A tyrosine in a loop, flanked by an arginine and a proline, is the landmark of this site on a KTSC domain-containing protein from Alphaproteobacteria. The sequence used here may be just one domain of that protein, and the design facing it is a helical minibinder of 93 residues.

Target sequence: MDVESTAIQEIDYDADRSKLLVRFQSGERYVYVGVPGEVHRSFLDAPSKGRFFQAEIRDRYPYNRLDG

Starting design: SKEEELKIVKRLMRLLRFAAEFFAENYDRMSPEEKRRIVRKLRRAAEVFARLSGDTEFIEKFDEVLKSPDLEPTVKVFAEFWRGLRKLKKKLQ

In silico complex, binder last:
Amino acid sequence: MDVESTAIQEIDYDADRSKLLVRFQSGERYVYVGVPGEVHRSFLDAPSKGRFFQAEIRDRYPYNRLDG
Amino acid sequence: SKEEELKIVKRLMRLLRFAAEFFAENYDRMSPEEKRRIVRKLRRAAEVFARLSGDTEFIEKFDEVLKSPDLEPTVKVFAEFWRGLRKLKKKLQ
Repeated sequence: MDVESTAIQEIDYDADRSKLLVRFQSGERYVYVGVPGEVHRSFLDAPSKGRFFQAEIRDRYPYNRLDG
Repeated sequence: SKEEELKIVKRLMRLLRFAAEFFAENYDRMSPEEKRRIVRKLRRAAEVFARLSGDTEFIEKFDEVLKSPDLEPTVKVFAEFWRGLRKLKKKLQ
């Protein structure tokens, strides 16, 4: 994932399944699996969502790209 | 060789990514036995990982998942195993 595509438009979280949905300005949506609730809360509180994502999420959890 | 081991690790990471996607998309629709079949596949991947790394931790963790009535820790163990695979990949590069 390149730097230009890390501008984040929407974050949704399913705590029961530890599933984090991230939608980027590009329109791409990714699901990150196994993200703990405390990491999600830190993500929401981060001054820069993009920098937090790159540092704490992008390479730390298995993920899949969603169509649409 | 390191080259062949790296290819194996990359293959295991692809398997784990697909398994995690399937779990994320289908959790509510899967029976416990369907969940166990996927976890047993990842347990076999953990055996290969142990042969390459010397680390049997994930074999044990998947065995504990298989004993759980609802397999509720599966997704957590997938994330832990992912990080283990990435660490081994870095060592081989």

Every structure and binding outcome here is computed, and none is measured.

At the start, the binder meets the target with two helices. Helix 1 lies against target R17, K19, V33 and the stretch from P62 to N64, while helix 4 covers target V33, G34 and the stretch from D59 to P62, including the loop tyrosine, Y61. Each candidate is made from the best design so far and compared with it.

## Candidate 1: E25D

E25D, in helix 1, is predicted to boost binding greatly. The glutamate only grazes target L66, whereas aspartate, with the same charge and one methylene fewer, forms a salt bridge with target K19.

Other contacts shift too. Binder E21 gains its own salt bridge to that lysine and trades packing on target N64 for a hydrogen bond. Binder R17 similarly trades packing on target Y63 for a bond to its backbone, and binder D28 loses its salt bridge to target R17. The shorter acid probably lets the helix settle with two carboxylates around the lysine. E25D is carried forward.

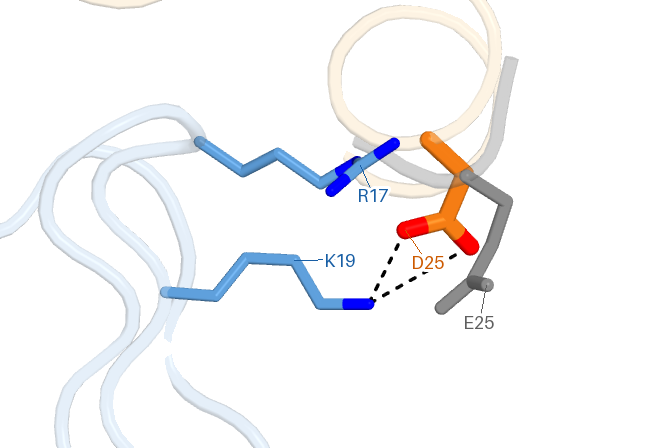
E25D near target R17 and K19, with the old binder laid onto the new pose, the old side chain in gray, the new one in orange and target residues in blue. Here and below, any dashes link polar atoms that lie close in one sampled model; only those that persist from model to model count as bonds in the text.

## Candidate 2: A79V

With A79V in helix 4, predicted affinity rises. Alanine rests on target Y61 alone, while valine also reaches target G34. Binder R83 gains a hydrogen bond to target Y61, although binder V75 loses touch with target V33. Glycine has no side chain, so it plausibly leaves room that valine's methyl groups can fill. A79V is kept.

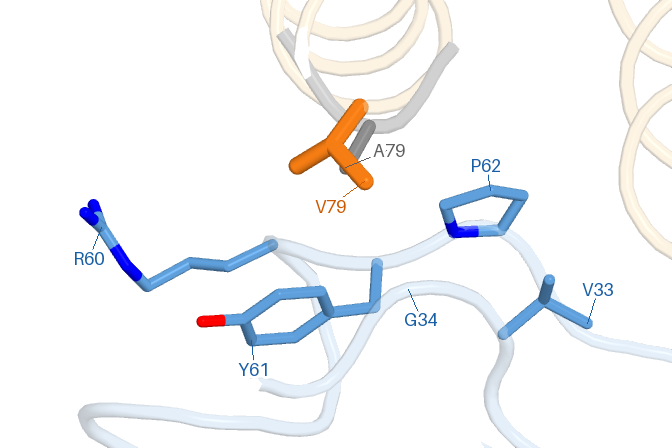
A79V among target V33, G34, R60, Y61 and P62.

## Candidate 3: R86N

R86N, farther along helix 4, ranks about the same. Arginine lies against target D59 and forms a salt bridge with it; asparagine instead hydrogen-bonds to that residue's backbone. Binder K90 picks up a salt bridge to the same aspartate, which may offset the loss. The binder keeps R86.

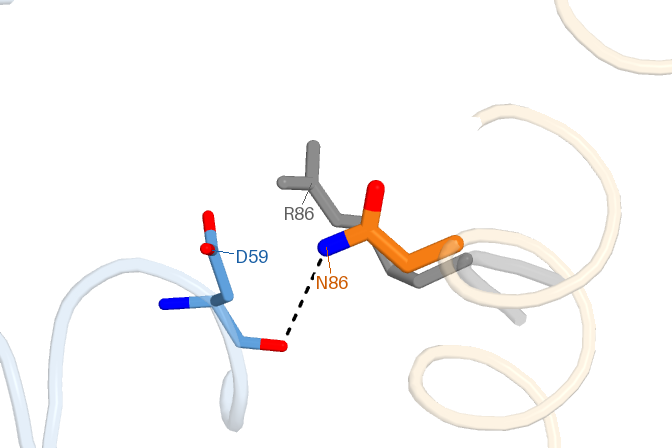
R86N beside target D59.

## Candidate 4: L71R

The modelled interaction gets stronger with L71R in helix 4. Leucine has no consistent target contact, and arginine only brushes target D16 and R17. Binder R29 also ceases to sit close to target R17, which may ease repulsion between positive charges, but the contacts offer no firm explanation. L71R joins the best design so far.

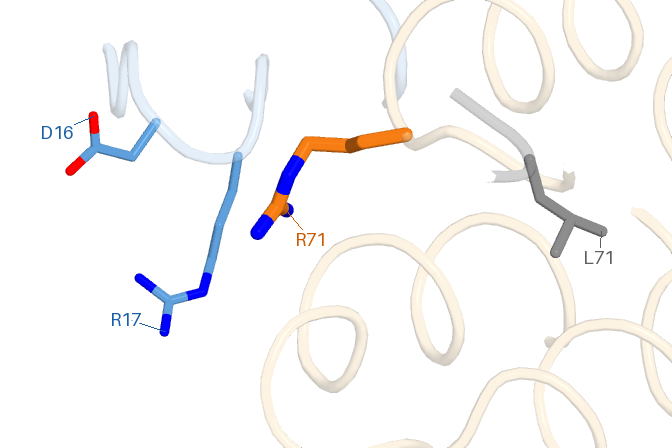
L71R near target D16 and R17, with the old binder superimposed on the new pose.

## Candidate 5: R17N

R17N, in the binder's helix 1, leaves predicted affinity essentially unchanged. Like arginine, asparagine touches target Y63, hydrogen-bonds to its backbone and uses its own backbone to bond with target N64. Some packing is added, including against target P62, while binder W82 loses its hydrogen bond to target Y61. This position seems to need neither arginine's length nor its charge. The substitution is not adopted.

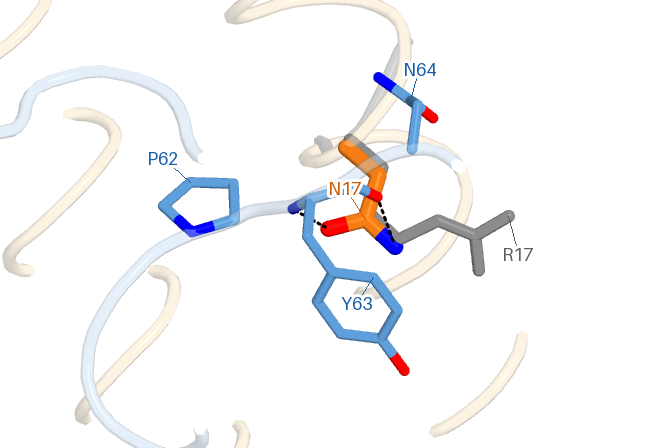
Binder R17N alongside target P62, Y63 and N64.

## Candidate 6: W82F

The design with W82F in helix 4 is expected to bind about equally well. Tryptophan lies across target R60, Y61, P62 and Y63 and hydrogen-bonds to the Y61 backbone. Phenylalanine cannot make that bond but covers the same residues, and binder R17 and A20 gain contact with target P62. This suggests that the ring's packing matters more than the bond. W82 stays.

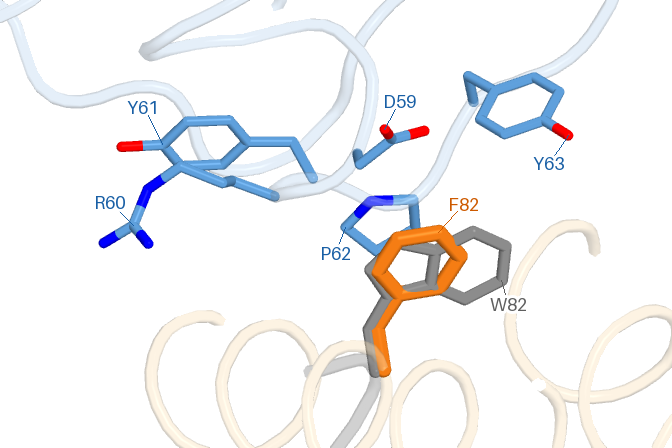
W82F against target residues D59 to Y63.

## Candidate 7: W82I

Predicted affinity falls sharply with W82I. The variant cannot be placed reliably on the target, so there are no new contacts to compare. Isoleucine is hydrophobic but smaller and branched, and it probably cannot replace a flat ring spanning target R60 to Y63. The substitution is discarded.

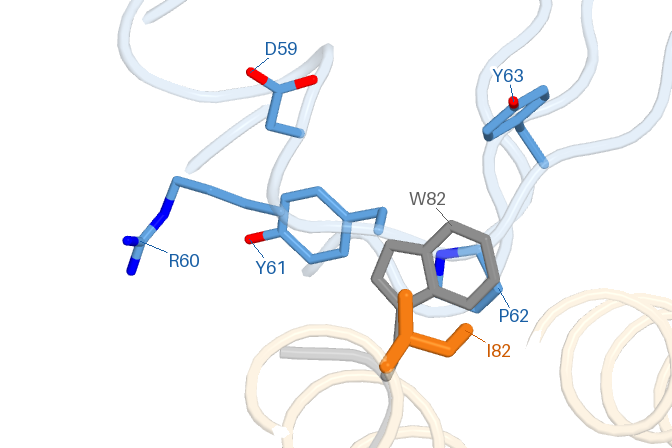
W82I laid onto the earlier design's pose, with target residues D59 to Y63.

## Candidate 8: A19F

A19F, in helix 1, makes no appreciable difference to the ranking. Neither alanine nor phenylalanine keeps a contact with the target, so the added hydrophobic surface apparently has no partner there. The binder retains A19.

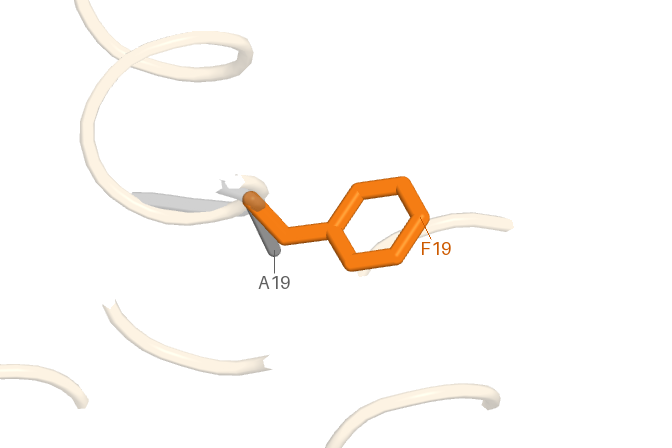
A19F, with no target residue near enough to be drawn.

## Candidate 9: A24T

With A24T in helix 1, the modelled interaction holds steady. Alanine only skims target R17, K19 and V33. Threonine rests against target K19 and hydrogen-bonds to the backbone of target R17, but binder R71 now sits near that arginine's like charge. These effects may cancel, and the substitution is left behind.

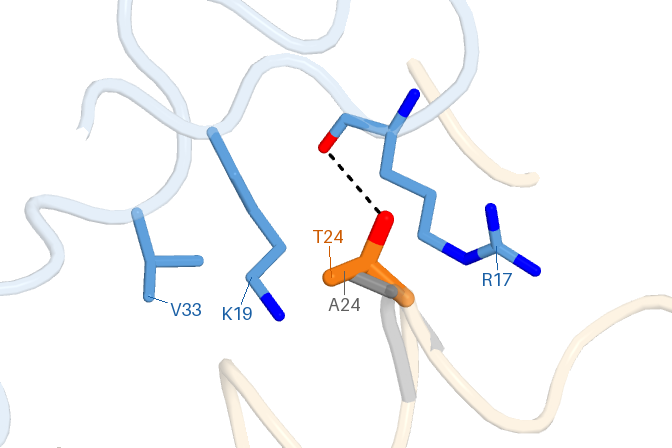
A24T facing target R17, K19 and V33.

## Candidate 10: W82Y

W82Y ranks level with the best design so far. Tyrosine preserves the packing across target R60 to Y63 without tryptophan's hydrogen bond, and binder R17 adds contact with target P62. As with phenylalanine, an aromatic ring appears sufficient. Tryptophan remains in place.

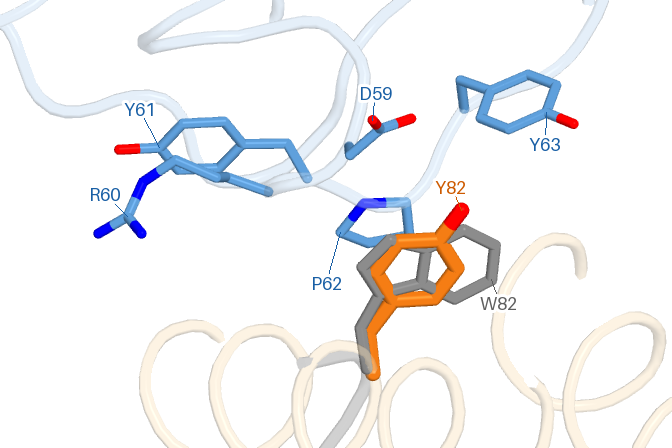
W82Y next to target residues D59 to Y63.

## Candidate 11: A20V

A20V, in helix 1, is predicted to diminish binding. Alanine sits against target V33, and valine extends to target P62 as well, as does binder V79. However, binder D25 no longer packs against target K19. The extra bulk may nudge the helix out of position, a reminder that more contact need not mean a better fit. A20 is retained.

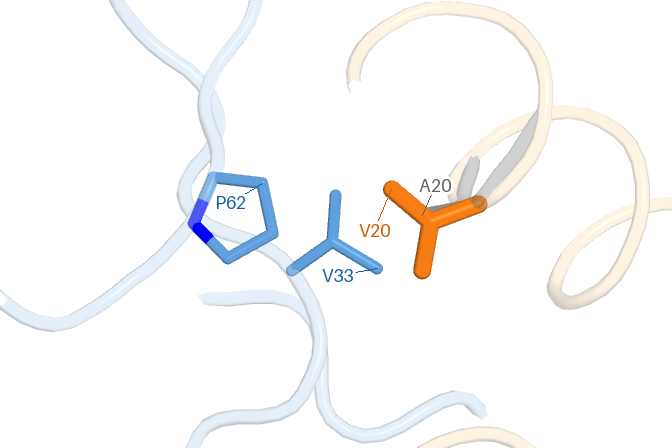
A20V beside target V33 and P62.

## Candidate 12: A24V

Predicted affinity hardly moves with A24V. Valine turns alanine's glancing contacts with target R17, K19 and V33 into firmer packing, while binder D25 loses its packing against target K19. As with threonine, a modest increase in size seems to fit without net benefit, so alanine stays.

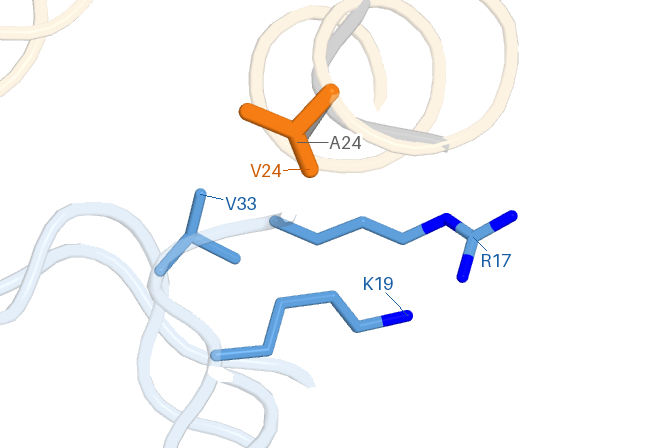
A24V among target R17, K19 and V33.

## Candidate 13: F18Y

F18Y, in helix 1, is expected to give a binder of similar strength. Both rings lean on target N64, and tyrosine's hydroxyl adds no hydrogen bond to the target. The shared ring probably does the work, and F18 is kept.

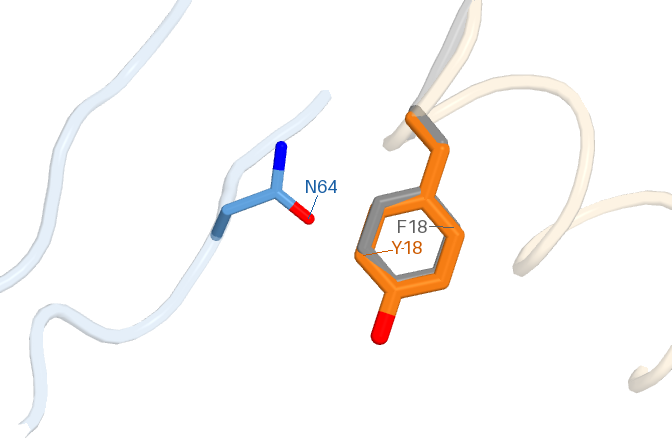
F18Y next to target N64.

## Candidate 14: V79A

V79A, which restores the starting residue, ranks lower. Alanine still touches target Y61 but no longer reaches target G34, and binder R83 loses its hydrogen bond to the tyrosine. Binder R71 also comes near the like charge of target R17. New packing by binder A20 and V75 apparently fails to compensate. The result agrees with candidate 2, and valine stays.

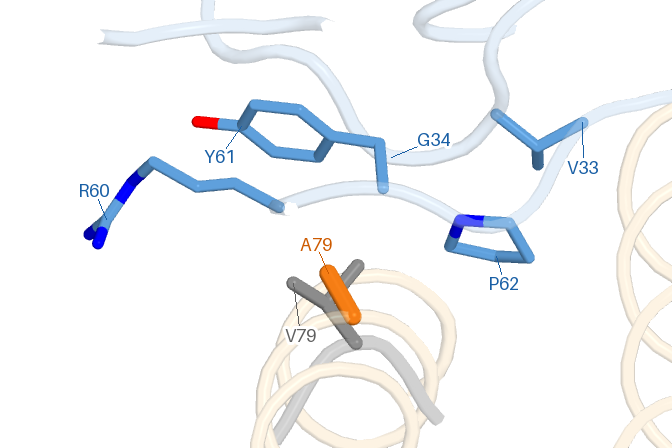
V79A with target V33, G34, R60, Y61 and P62.

## Candidate 15: A24Y

The modelled interaction gets much weaker with A24Y. Unlike alanine, tyrosine presses against target R17, S18 and V33, and it hydrogen-bonds to the serine. Yet binder A20 loses its packing on target V33, as does binder D25 on target K19. Since threonine and valine are tolerated, the likely problem is size, with the ring wedging its neighbours away. A24Y is dropped.

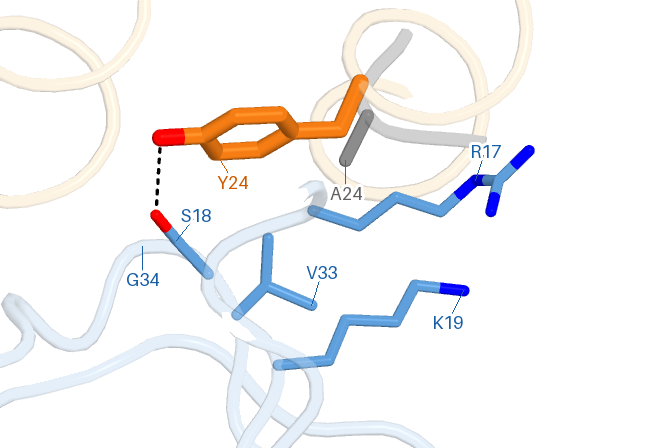
A24Y amid target R17, S18, K19, V33 and G34.

## Candidate 16: D25W

D25W is expected to make a far weaker binder. Aspartate lies against target K19 and pairs with its charge, whereas tryptophan only grazes target R17 and K19. Binder E21 shifts its packing from target K19 and V33 to N64, and binder A20 and A24 gain some contact. With glutamate also ranking far below aspartate, this position seems to need both a negative charge and a short reach. D25 stays.

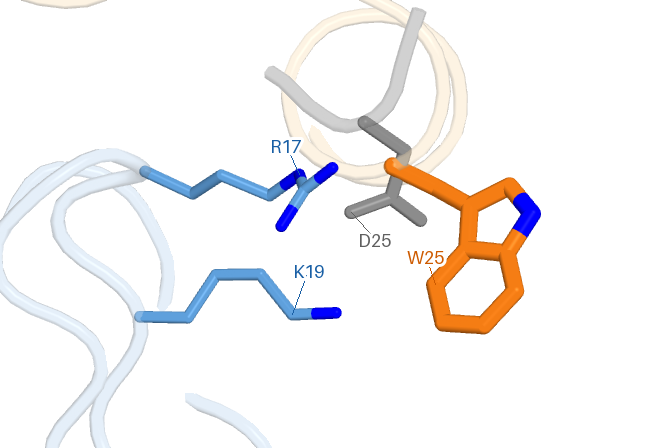
D25W near target R17 and K19.

## Candidate 17: F18K

Predicted affinity falls with F18K. Phenylalanine rests on target N64, while lysine finds no lasting target contact. A flexible, charged chain probably cannot supply the flat surface that phenylalanine and tyrosine both offer. The substitution is not kept.

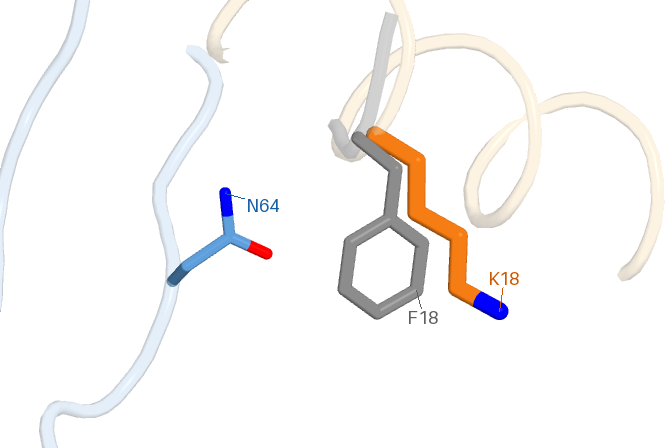
F18K beside target N64.

## Candidate 18: W82A

W82A ranks far lower. No dependable bound arrangement emerges, so the explanation rests on what is removed: the ring that covers target R60 to Y63. A methyl group presumably leaves that surface bare, which fits the pattern of aromatic residues being tolerated and isoleucine not. W82 is retained.

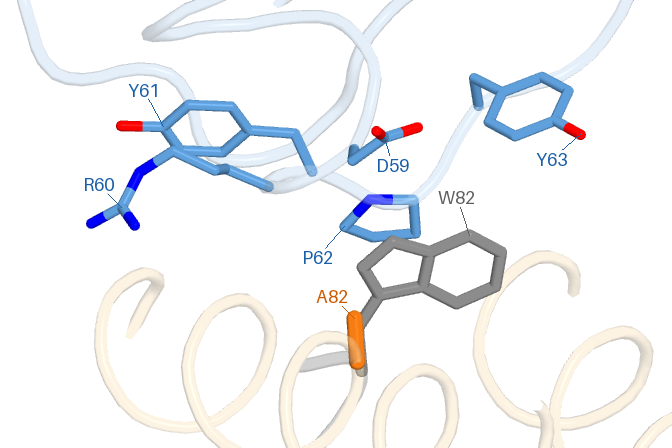
W82A superimposed on the earlier design's pose, with target residues D59 to Y63.

## The resulting design

The best design overall carries E25D+L71R+A79V. It ranks far higher than the start, and its interface is predicted with confidence.

Final sequence: SKEEELKIVKRLMRLLRFAAEFFADNYDRMSPEEKRRIVRKLRRAAEVFARLSGDTEFIEKFDEVLKSPDREPTVKVFVEFWRGLRKLKKKLQ

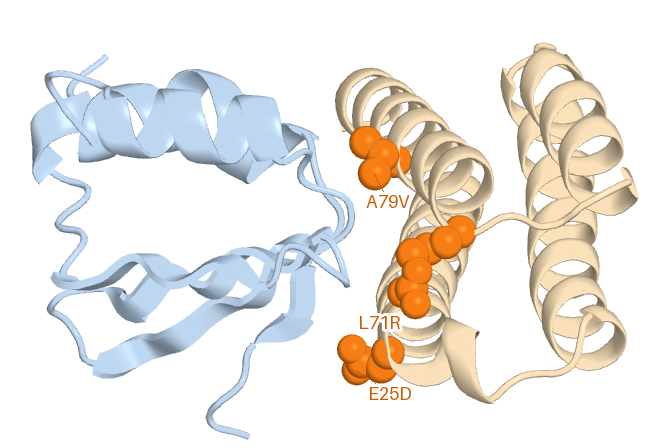
The whole final complex, with the target in pale blue, the binder in pale orange and the side chains changed by E25D+L71R+A79V as orange spheres.

## What this target wants from a binder

On helix 4, the predictions favor an aromatic ring at binder position 82 to cover target R60 to Y63, with tryptophan, phenylalanine and tyrosine serving about equally. They prefer valine to alanine at 79, against target G34 and Y61. Binder R83 and R86 add polar contacts to target D59, R60 and Y61, though asparagine can stand in at 86. Arginine outranks leucine at 71, for less certain reasons.

On helix 1, they favor aspartate at binder position 25, which joins binder E21 in pairing with target K19. Position 18 suits an aromatic ring against target N64, and position 17 accepts arginine or asparagine to bond with the backbone of target Y63. Alanine is preferred to valine at 20, while 24 accommodates alanine, threonine or valine.

The predictions argue against removing the ring at binder position 82 or 18, replacing the short acid at 25, enlarging 20, or putting a bulky ring at 24. At those last two positions, the added contacts come with lost packing elsewhere on the helix and weaker predicted binding.